Changing a minibinder against 8-oxo-dGTP diphosphatase

The target was 8-oxo-dGTP diphosphatase, an enzyme that breaks down an oxidized nucleotide before it can enter DNA. The site combined an exposed strand with neighboring helices, offering hydrophobic patches bordered by glutamates. All structures and binding effects described here were computed, and none was measured.

Target sequence: MIRNVAIIILYDNKKRILLQHRKEDAERLPGYWGFFGGGIDEGETPEEAVRRETKEELNYELGNPKLIMVQEFKGKHHDGTKYVFVEKYNPSKKLKLCEGQGMKWVLLNETKLLKIVDHDIEVLGYIKDKF

Starting sequence of the 88-residue binder: GNKLEIDFSDLNSVSKEERERAERQLRRILNVIFMSLVKKYRGKEVIVLPKVTIVKTGDDGRVRIVNVHFDVYVDGKLEEMDVPISLN

Co-folded model of the target and the binder:
């Protein structure tokens, strides 16, 4: 079974990226850091999905997200395909966390100190030299 | 017009079986990307060119294609370069 997901990495001019920090009592991956985004619905392109998910989770309208990587991964419950988008954060637009999980701007060079699943560590390794 | 091209037939270290497996996986993924870009750039010519593979001998001794990159051209201009597809 393959699950297709689209994720967004917003970055700023201070080499920070916006990550979700899951609560210690979260049902899935308690205490882990991860990307915003989610599953691609039937009939959606990856870009359409990432725009929808970013609006739902952060109340943020993406401008021109760029697909920078596609990752096939093996997950605990199913295999998946991850479409990874980046966009420079526009500070004239406000972020509002609409889920109960936390969000935080994190320095790219400090992400190795965080509890992150292996597949997302690989994504971070790829992007560290891009900003 | 719009073009998607996949051909890895010149990789000497990779078996025919592995090339066919990788091509099936990449056709699925690259068709999603291609159709998304055709929709995004409606009215323009979209060309998606996969290139360059990275091969690796796995713990089981099998040589596999583990990374492919692709370029995207829109109306003849290079829009994206060396976007990786990391295969499992």
């Amino acid at each position: 079974m393959i699950r297709n997901v689209a994720i967004i990495i917003l970055y700023d001019n201070k080499k920070r990226i916006l990550l979700q920090h899951r609560k210690e009592d979260a049902e899935r991956l308690p205490g882990y850091w991860g990307f915003f985004g989610g599953g691609i619905d039937e009939g959606e392109t990856p870009e359409e999905a990432v725009r929808r998910e970013t609006k739902e989770e952060l109340n943020y309208e993406l401008g021109n997200p760029k697909l920078i990587m596609v990752q096939e991964f093996k997950g605990k419950h199913h295999d998946g395909t991850k479409y990874v988008f980046v966009e420079k954060y526009n500070p004239s637009k406000k972020l509002k966390l609409c889920e109960g999980q936390g969000m935080k701007w994190v320095l790219l060079n400090e992400t190795k100190l965080l509890k992150i699943v292996d597949h997302d560590i690989e994504v971070l390794g790829y992007i560290k030299d891009k900003f | 017009g719009n073009k998607l091209e996949i051909d890895f037939s010149d990789l000497n270290s990779v078996s025919k079986e592995e090339r066919e497996r990788a091509e099936r996986q990449l056709r699925r993924i690259l068709n999603v990307i291609f159709m998304s870009l055709v929709k995004k750039y409606r009215g323009k010519e979209v060309i998606v060119l996969p290139k360059v593979t990275i091969v690796k001998t796995g713990d089981d001794g099998r040589v596999r294609i583990v990374n492919v990159h692709f370029d995207v051209y829109v109306d003849g201009k290079l829009e994206e370069m060396d976007v990786p597809i990391s295969l499992n």

The binder's second helix lay across the site. Its I29, V32 and I33 covered the target's V70, P46, Y83 and L67, while R28, K39 and K40 formed salt bridges with the target's E72, E48 and E47, respectively. The binder's fourth strand, from V83 to S86, ran alongside the target's exposed strand, making backbone hydrogen bonds to V70 and E72. Each mutant carried two binder changes and was compared with the parent, meaning the best design up to then.

The first mutant, L87→K with N88→D, was predicted to diminish binding sharply. In the parent, these two terminal residues only grazed the target around E72. The mutant had no reliable pose, so it was unclear whether either new charge was responsible.

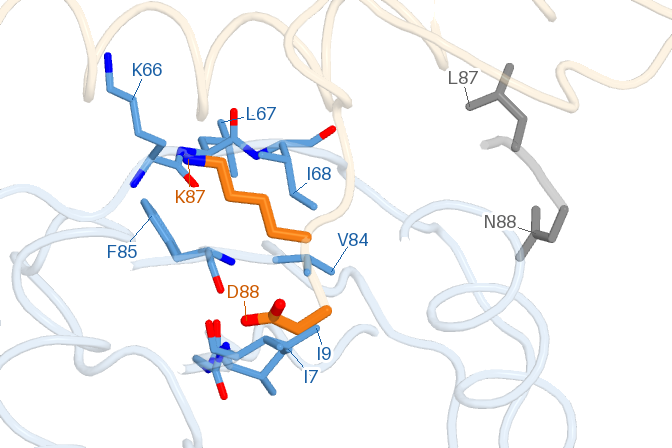
L87→K and N88→D overlaid on the parent's pose near target K66, L67 and I68, with old side chains gray, new ones orange and target residues blue. In every panel, a dashed line is a polar contact in that particular model; the text goes by what most predictions agree on, which may be fewer bonds.

K39→R with E79→L left predicted affinity about the same. On the helix, arginine kept the salt bridge to the target's E48 and added a hydrogen bond to its G43 backbone. Position 79, on the fourth strand, made no lasting contact either way. The parent stayed.

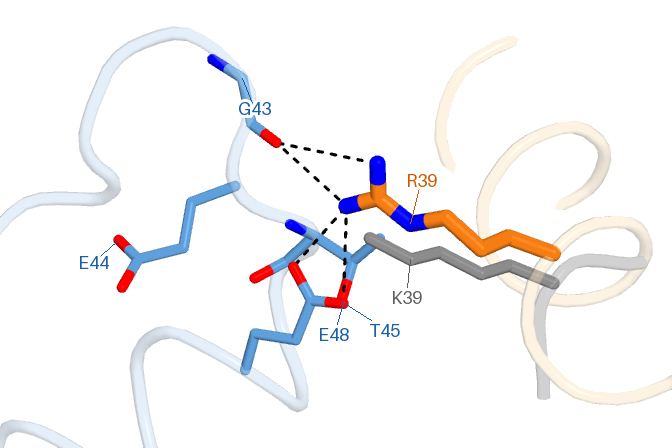
K39→R beside target G43, T45 and E48.

With V83→A and I85→Y, predicted affinity was far lower. These strand residues had rested on the target's I68 and V70, and the mutant could not be placed confidently. Shrinking one hydrophobic side chain and enlarging the other may have spoiled the fit between strands.

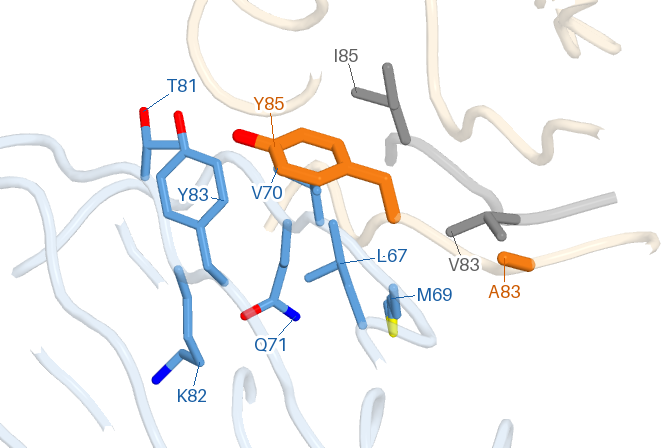
V83→A and I85→Y overlaid on the parent's pose near target L67, M69 and V70.

K39→R with I65→A was predicted to boost binding, and became the parent. R39 again bonded to the target's G43 and E48, and now also lay against T45 and E48. The binder's V83 shifted from target I68 to M69, and K40 lost its salt bridge. Position 65, on the third strand, had no steady target contact. Since R39 had brought no gain alongside L79, the contacts did not fully explain this result.

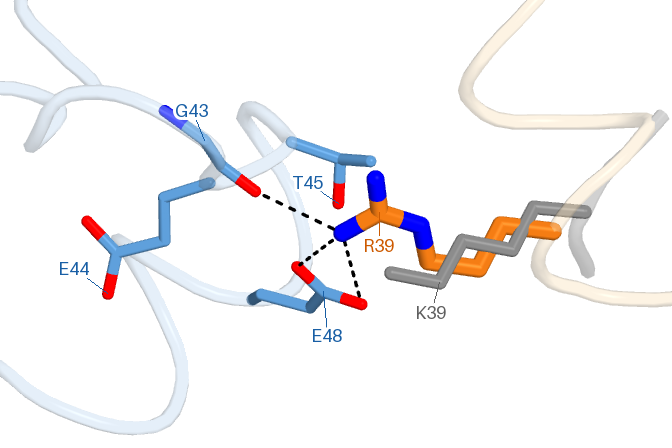
K39→R with target G43, E44, T45 and E48.

Predicted affinity decreased steeply with Q25→E and V32→F. Helix position 25, formerly just brushing the target's E72, now put a negative charge beside it. F32 kept valine's contacts with target P46 and Y83 and also reached I40. The binder's R28 lost its bridge to E72, although R21 gained one. Repulsion or crowding could have shifted the helix.

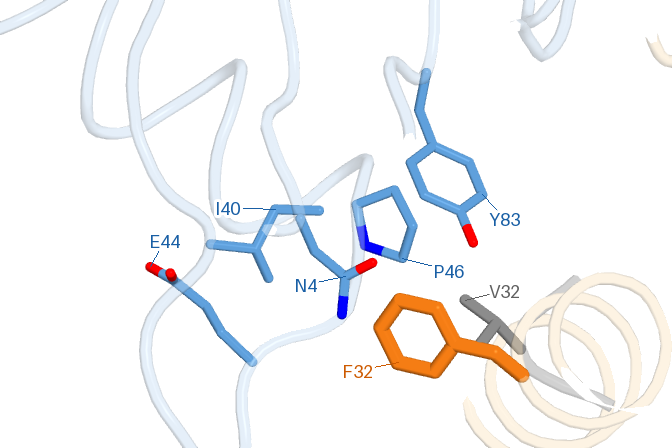
V32→F among target I40, P46 and Y83.

The mutant carrying R39→F and S86→R was expected to be a much weaker binder. No dependable pose emerged. Phenylalanine could not make R39's polar bonds to the target's G43 and E48, and arginine replaced a strand serine that had hydrogen-bonded to its E122. The effects of the two changes could not be separated.

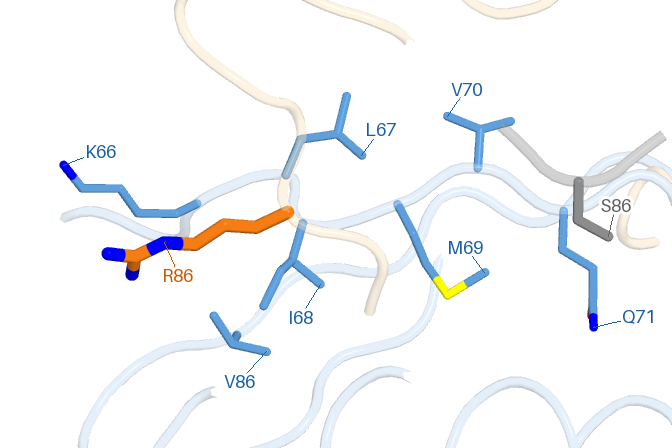
S86→R overlaid on the parent's pose near target M69, V70 and Q71.

E79→I with N88→A made little difference to predicted affinity and was set aside. Position 79 still had no steady partner. At the tail, alanine kept contact with the target's E72 and K74, touched F73 and made a backbone hydrogen bond to E72, suggesting that the asparagine side chain was dispensable.

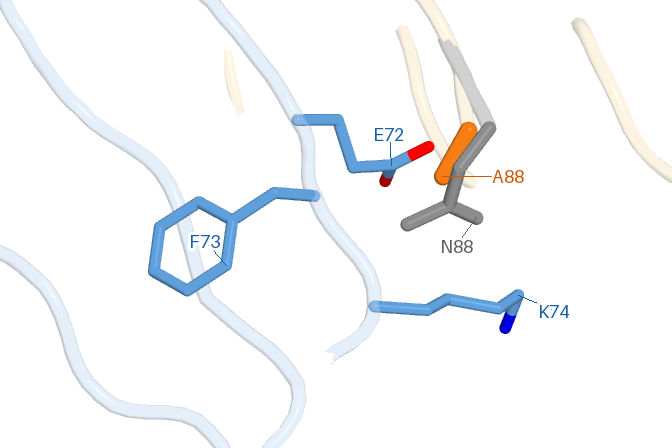
N88→A next to target E72, F73 and K74.

Together, I29→D and S86→N were predicted to weaken binding greatly. I29 had nestled against the target's V70, E72 and T81, and S86 had bonded to its strand and E122. The mutant's pose was uncertain, but burying aspartate beside a valine and a glutamate would plausibly be costly.

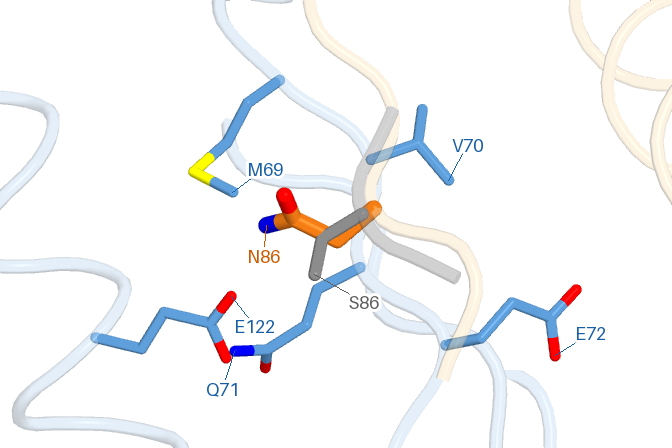
S86→N overlaid on the parent's pose near target Q71, E72 and E122.

Predicted affinity was much lower for R28→N with I85→Y. The short, neutral asparagine lost both the salt bridge to the target's E72 and the hydrogen bond to its T81. Y85 still touched target V70. Losing those helix bonds was a likely cost, though tyrosine at 85 had now appeared in two poor mutants.

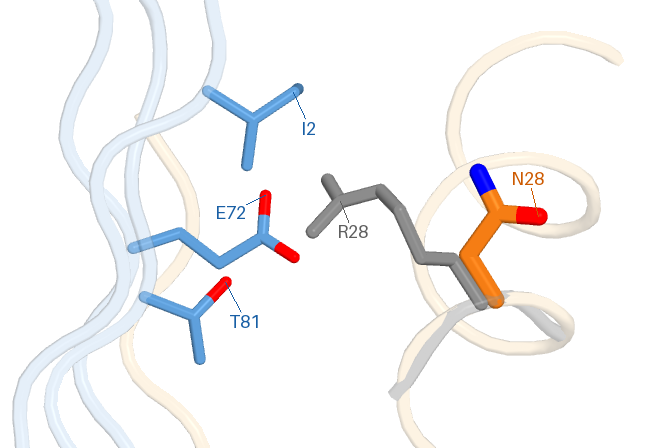
R28→N facing target E72 and T81.

S36→G with N88→F left predicted affinity essentially unchanged, and neither was kept. Glycine nearly gave up the helix's contact with the target's T45, while phenylalanine spread over its E72, F73 and K74. Elsewhere, the binder's K40 gained bonds to E47 and N64, and S86 lost its bond to E122, so gains and losses may have canceled.

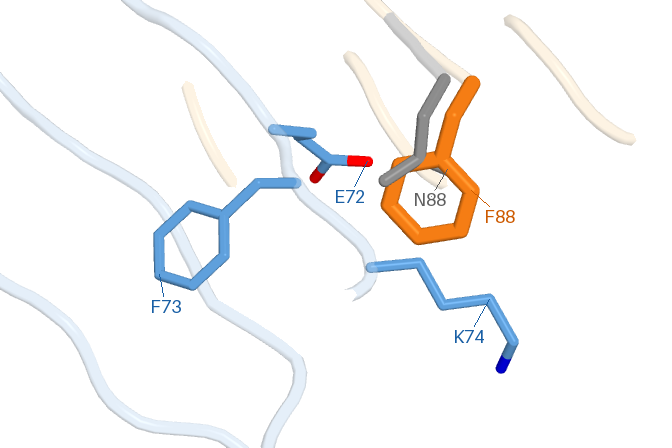
N88→F alongside target E72, F73 and K74.

R39→D with K40→F was predicted to diminish binding. Aspartate replaced R39's bonds with a like charge near the target's E48, and F40, much like the parent's lysine, only skimmed E47. Trading two positive charges for a negative one probably suited this acidic patch poorly.

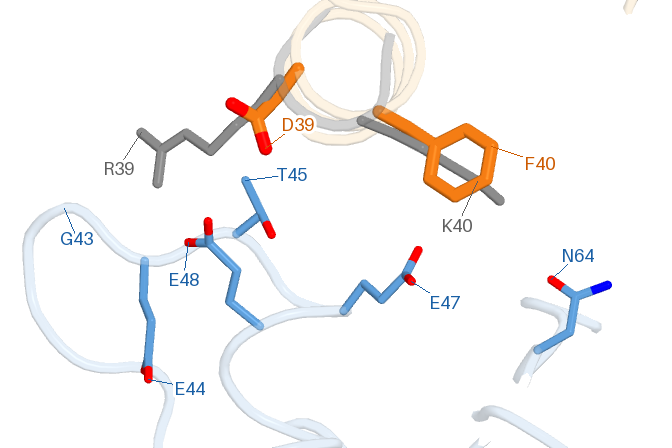
R39→D and K40→F near target T45, E47 and E48.

For I29→L with S36→Q, predicted affinity decreased. Leucine touched the same target residues as isoleucine. Glutamine reached beyond the target's T45 to P46 and E47, hydrogen-bonding to the E47 backbone. These added contacts did not explain the decline, though either new shape might have strained the helix's fit.

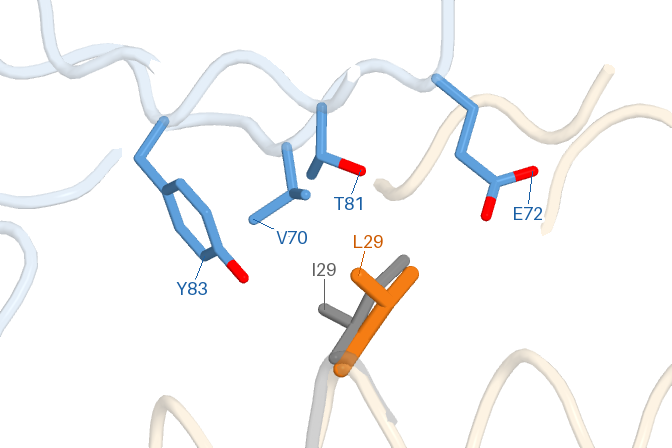
I29→L among target V70, E72, T81 and Y83.

P84→L with S86→R was predicted to strengthen binding, and both changes were carried forward. Unlike proline, leucine has a backbone NH, and L84 added a backbone hydrogen bond to the target's I68 while keeping the V70 bond and the packing against M69 and Y126. R86 preserved the strand pairing and turned serine's hydrogen bond to target E122 into a salt bridge. The binder's K40 also bonded to E47 and N64. Either change could have helped, and R86 was evidently tolerable in this setting.

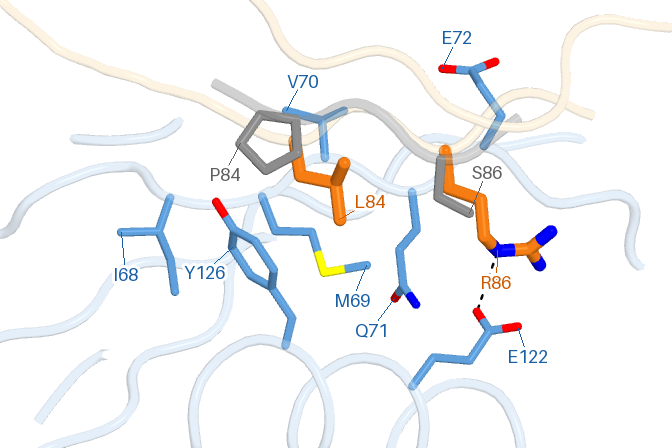
P84→L and S86→R along target I68 to E72, with E122 and Y126.

Against this new parent, S36→A with R39→Q gave similar predicted affinity and was not adopted. Both new residues touched the target's T45, but glutamine lacked R39's bonds to G43 and E48. Those bonds therefore seemed optional here.

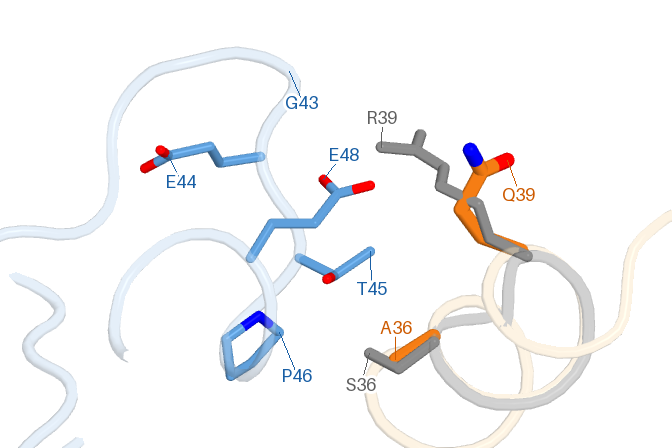
S36→A and R39→Q near target G43, T45 and E48.

V32→H with R86→G was expected to make a weaker binder. Histidine exchanged valine's packing against the target's P46 and Y83 for a hydrogen bond to Y83. Glycine kept the backbone pairing but lost contact with target Q71 and E122. Reduced packing at either position, or a more flexible strand, could have been responsible.

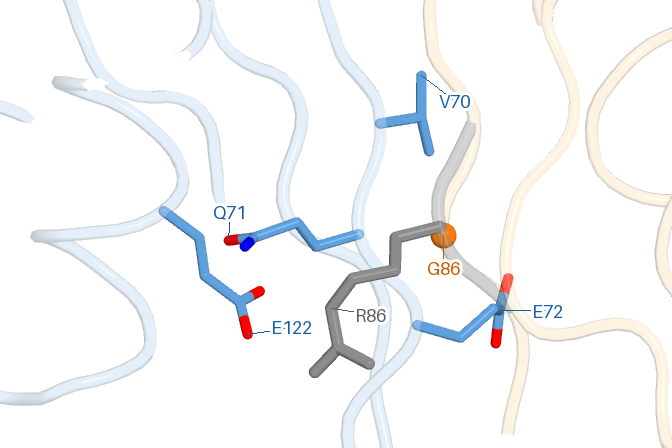
R86→G beside target Q71, E72 and E122.

Predicted affinity held roughly steady with R39→K and N88→P, so the parent stayed. Lysine reproduced arginine's contacts with the target's G43, T45 and E48. Proline kept only the tail's contact with E72, suggesting that touching F73 and K74 mattered little.

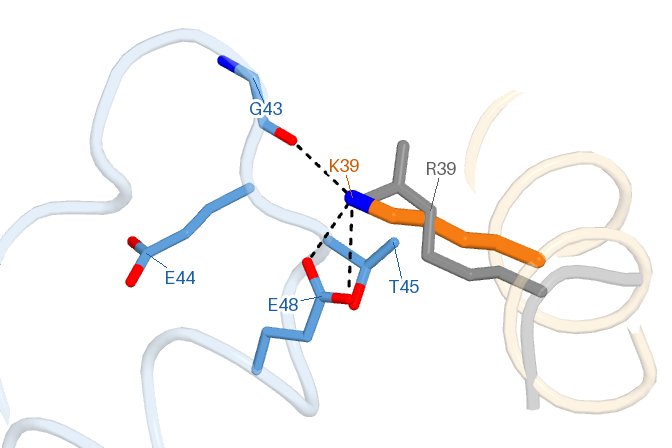
R39→K with target G43, T45 and E48.

R39→Y with I85→M was expected to bind about as well as the parent, and was not kept. Tyrosine lay on the target's T45 and E48, and its hydroxyl offered E48 a hydrogen bond, which phenylalanine could not have done. Flexible methionine maintained the strand's contact with target V70.

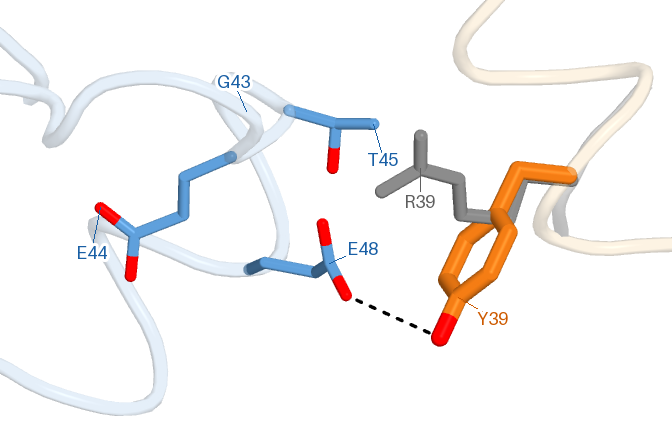
R39→Y against target T45 and E48.

Q25→N with L87→F had no appreciable effect on predicted affinity. N25 gave up a marginal contact with the target's E72, while F87 settled against it. The binder's R86 shifted its packing from Q71 and E122 to M69, and N88 slipped off E72. The parent was retained.

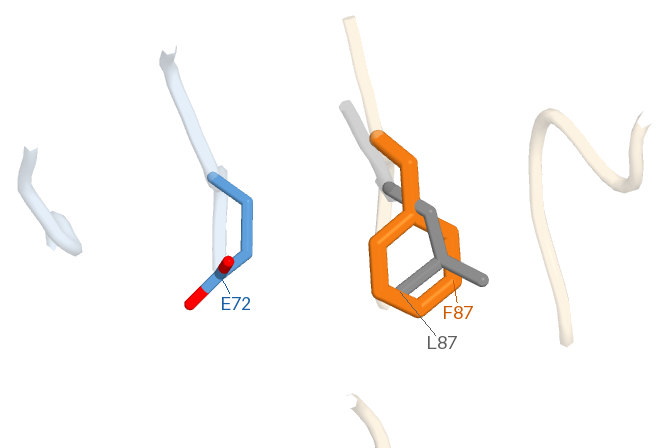
L87→F next to target E72.

With R86→W and N88→S, predicted affinity was comparable to the parent's, and both were dropped. Tryptophan lost the salt bridge to the target's E122 but covered M69 and Q71 and kept the backbone bonds, so packing may have substituted for charge. Serine still touched target E72 and K74.

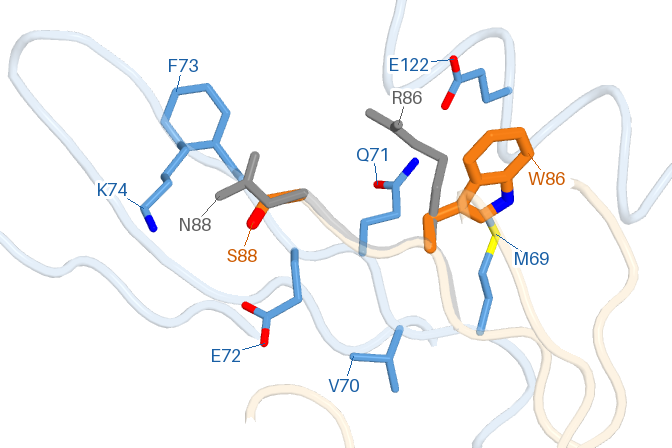
R86→W and N88→S along target M69 to K74, with E122.

The best design overall carried K39→R, I65→A, P84→L and S86→R. Its modeled interface was confident, and its predicted affinity was far higher than the starting design's.

Final sequence: GNKLEIDFSDLNSVSKEERERAERQLRRILNVIFMSLVRKYRGKEVIVLPKVTIVKTGDDGRVRAVNVHFDVYVDGKLEEMDVLIRLN

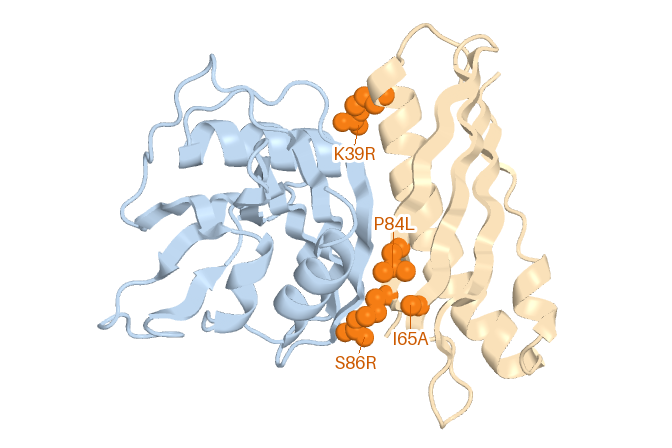
The final complex, with the target pale blue, the binder pale orange and side chains that differ from the start shown as orange spheres.

The predictions favored a binder that paired its backbone with the target's I68, V70 and E72 through positions 84 and 86. Leucine suited 84, and 86 did well with a large side chain, either arginine reaching target E122 or tryptophan covering M69 and Q71. Beside them, valine at 83 and isoleucine or methionine at 85 supplied hydrophobic packing.

On the helix, the predictions favored arginine at 28 for the target's E72 and T81, aliphatic I29, V32 and I33 over its hydrophobic patch, and a small residue at 36. Lysine at 40 complemented target E47, while 39 accepted arginine, lysine, glutamine or tyrosine. Position 88 tolerated varied uncharged residues.

Because changes came in pairs, the things to avoid were less certain. Predicted affinity was lower whenever an acidic residue was introduced at 25, 29, 39 or 88, consistent with a site rich in glutamates. It was also lower in mutants with a ring at 32, tyrosine at 85, phenylalanine at 39, or R28 shortened to asparagine.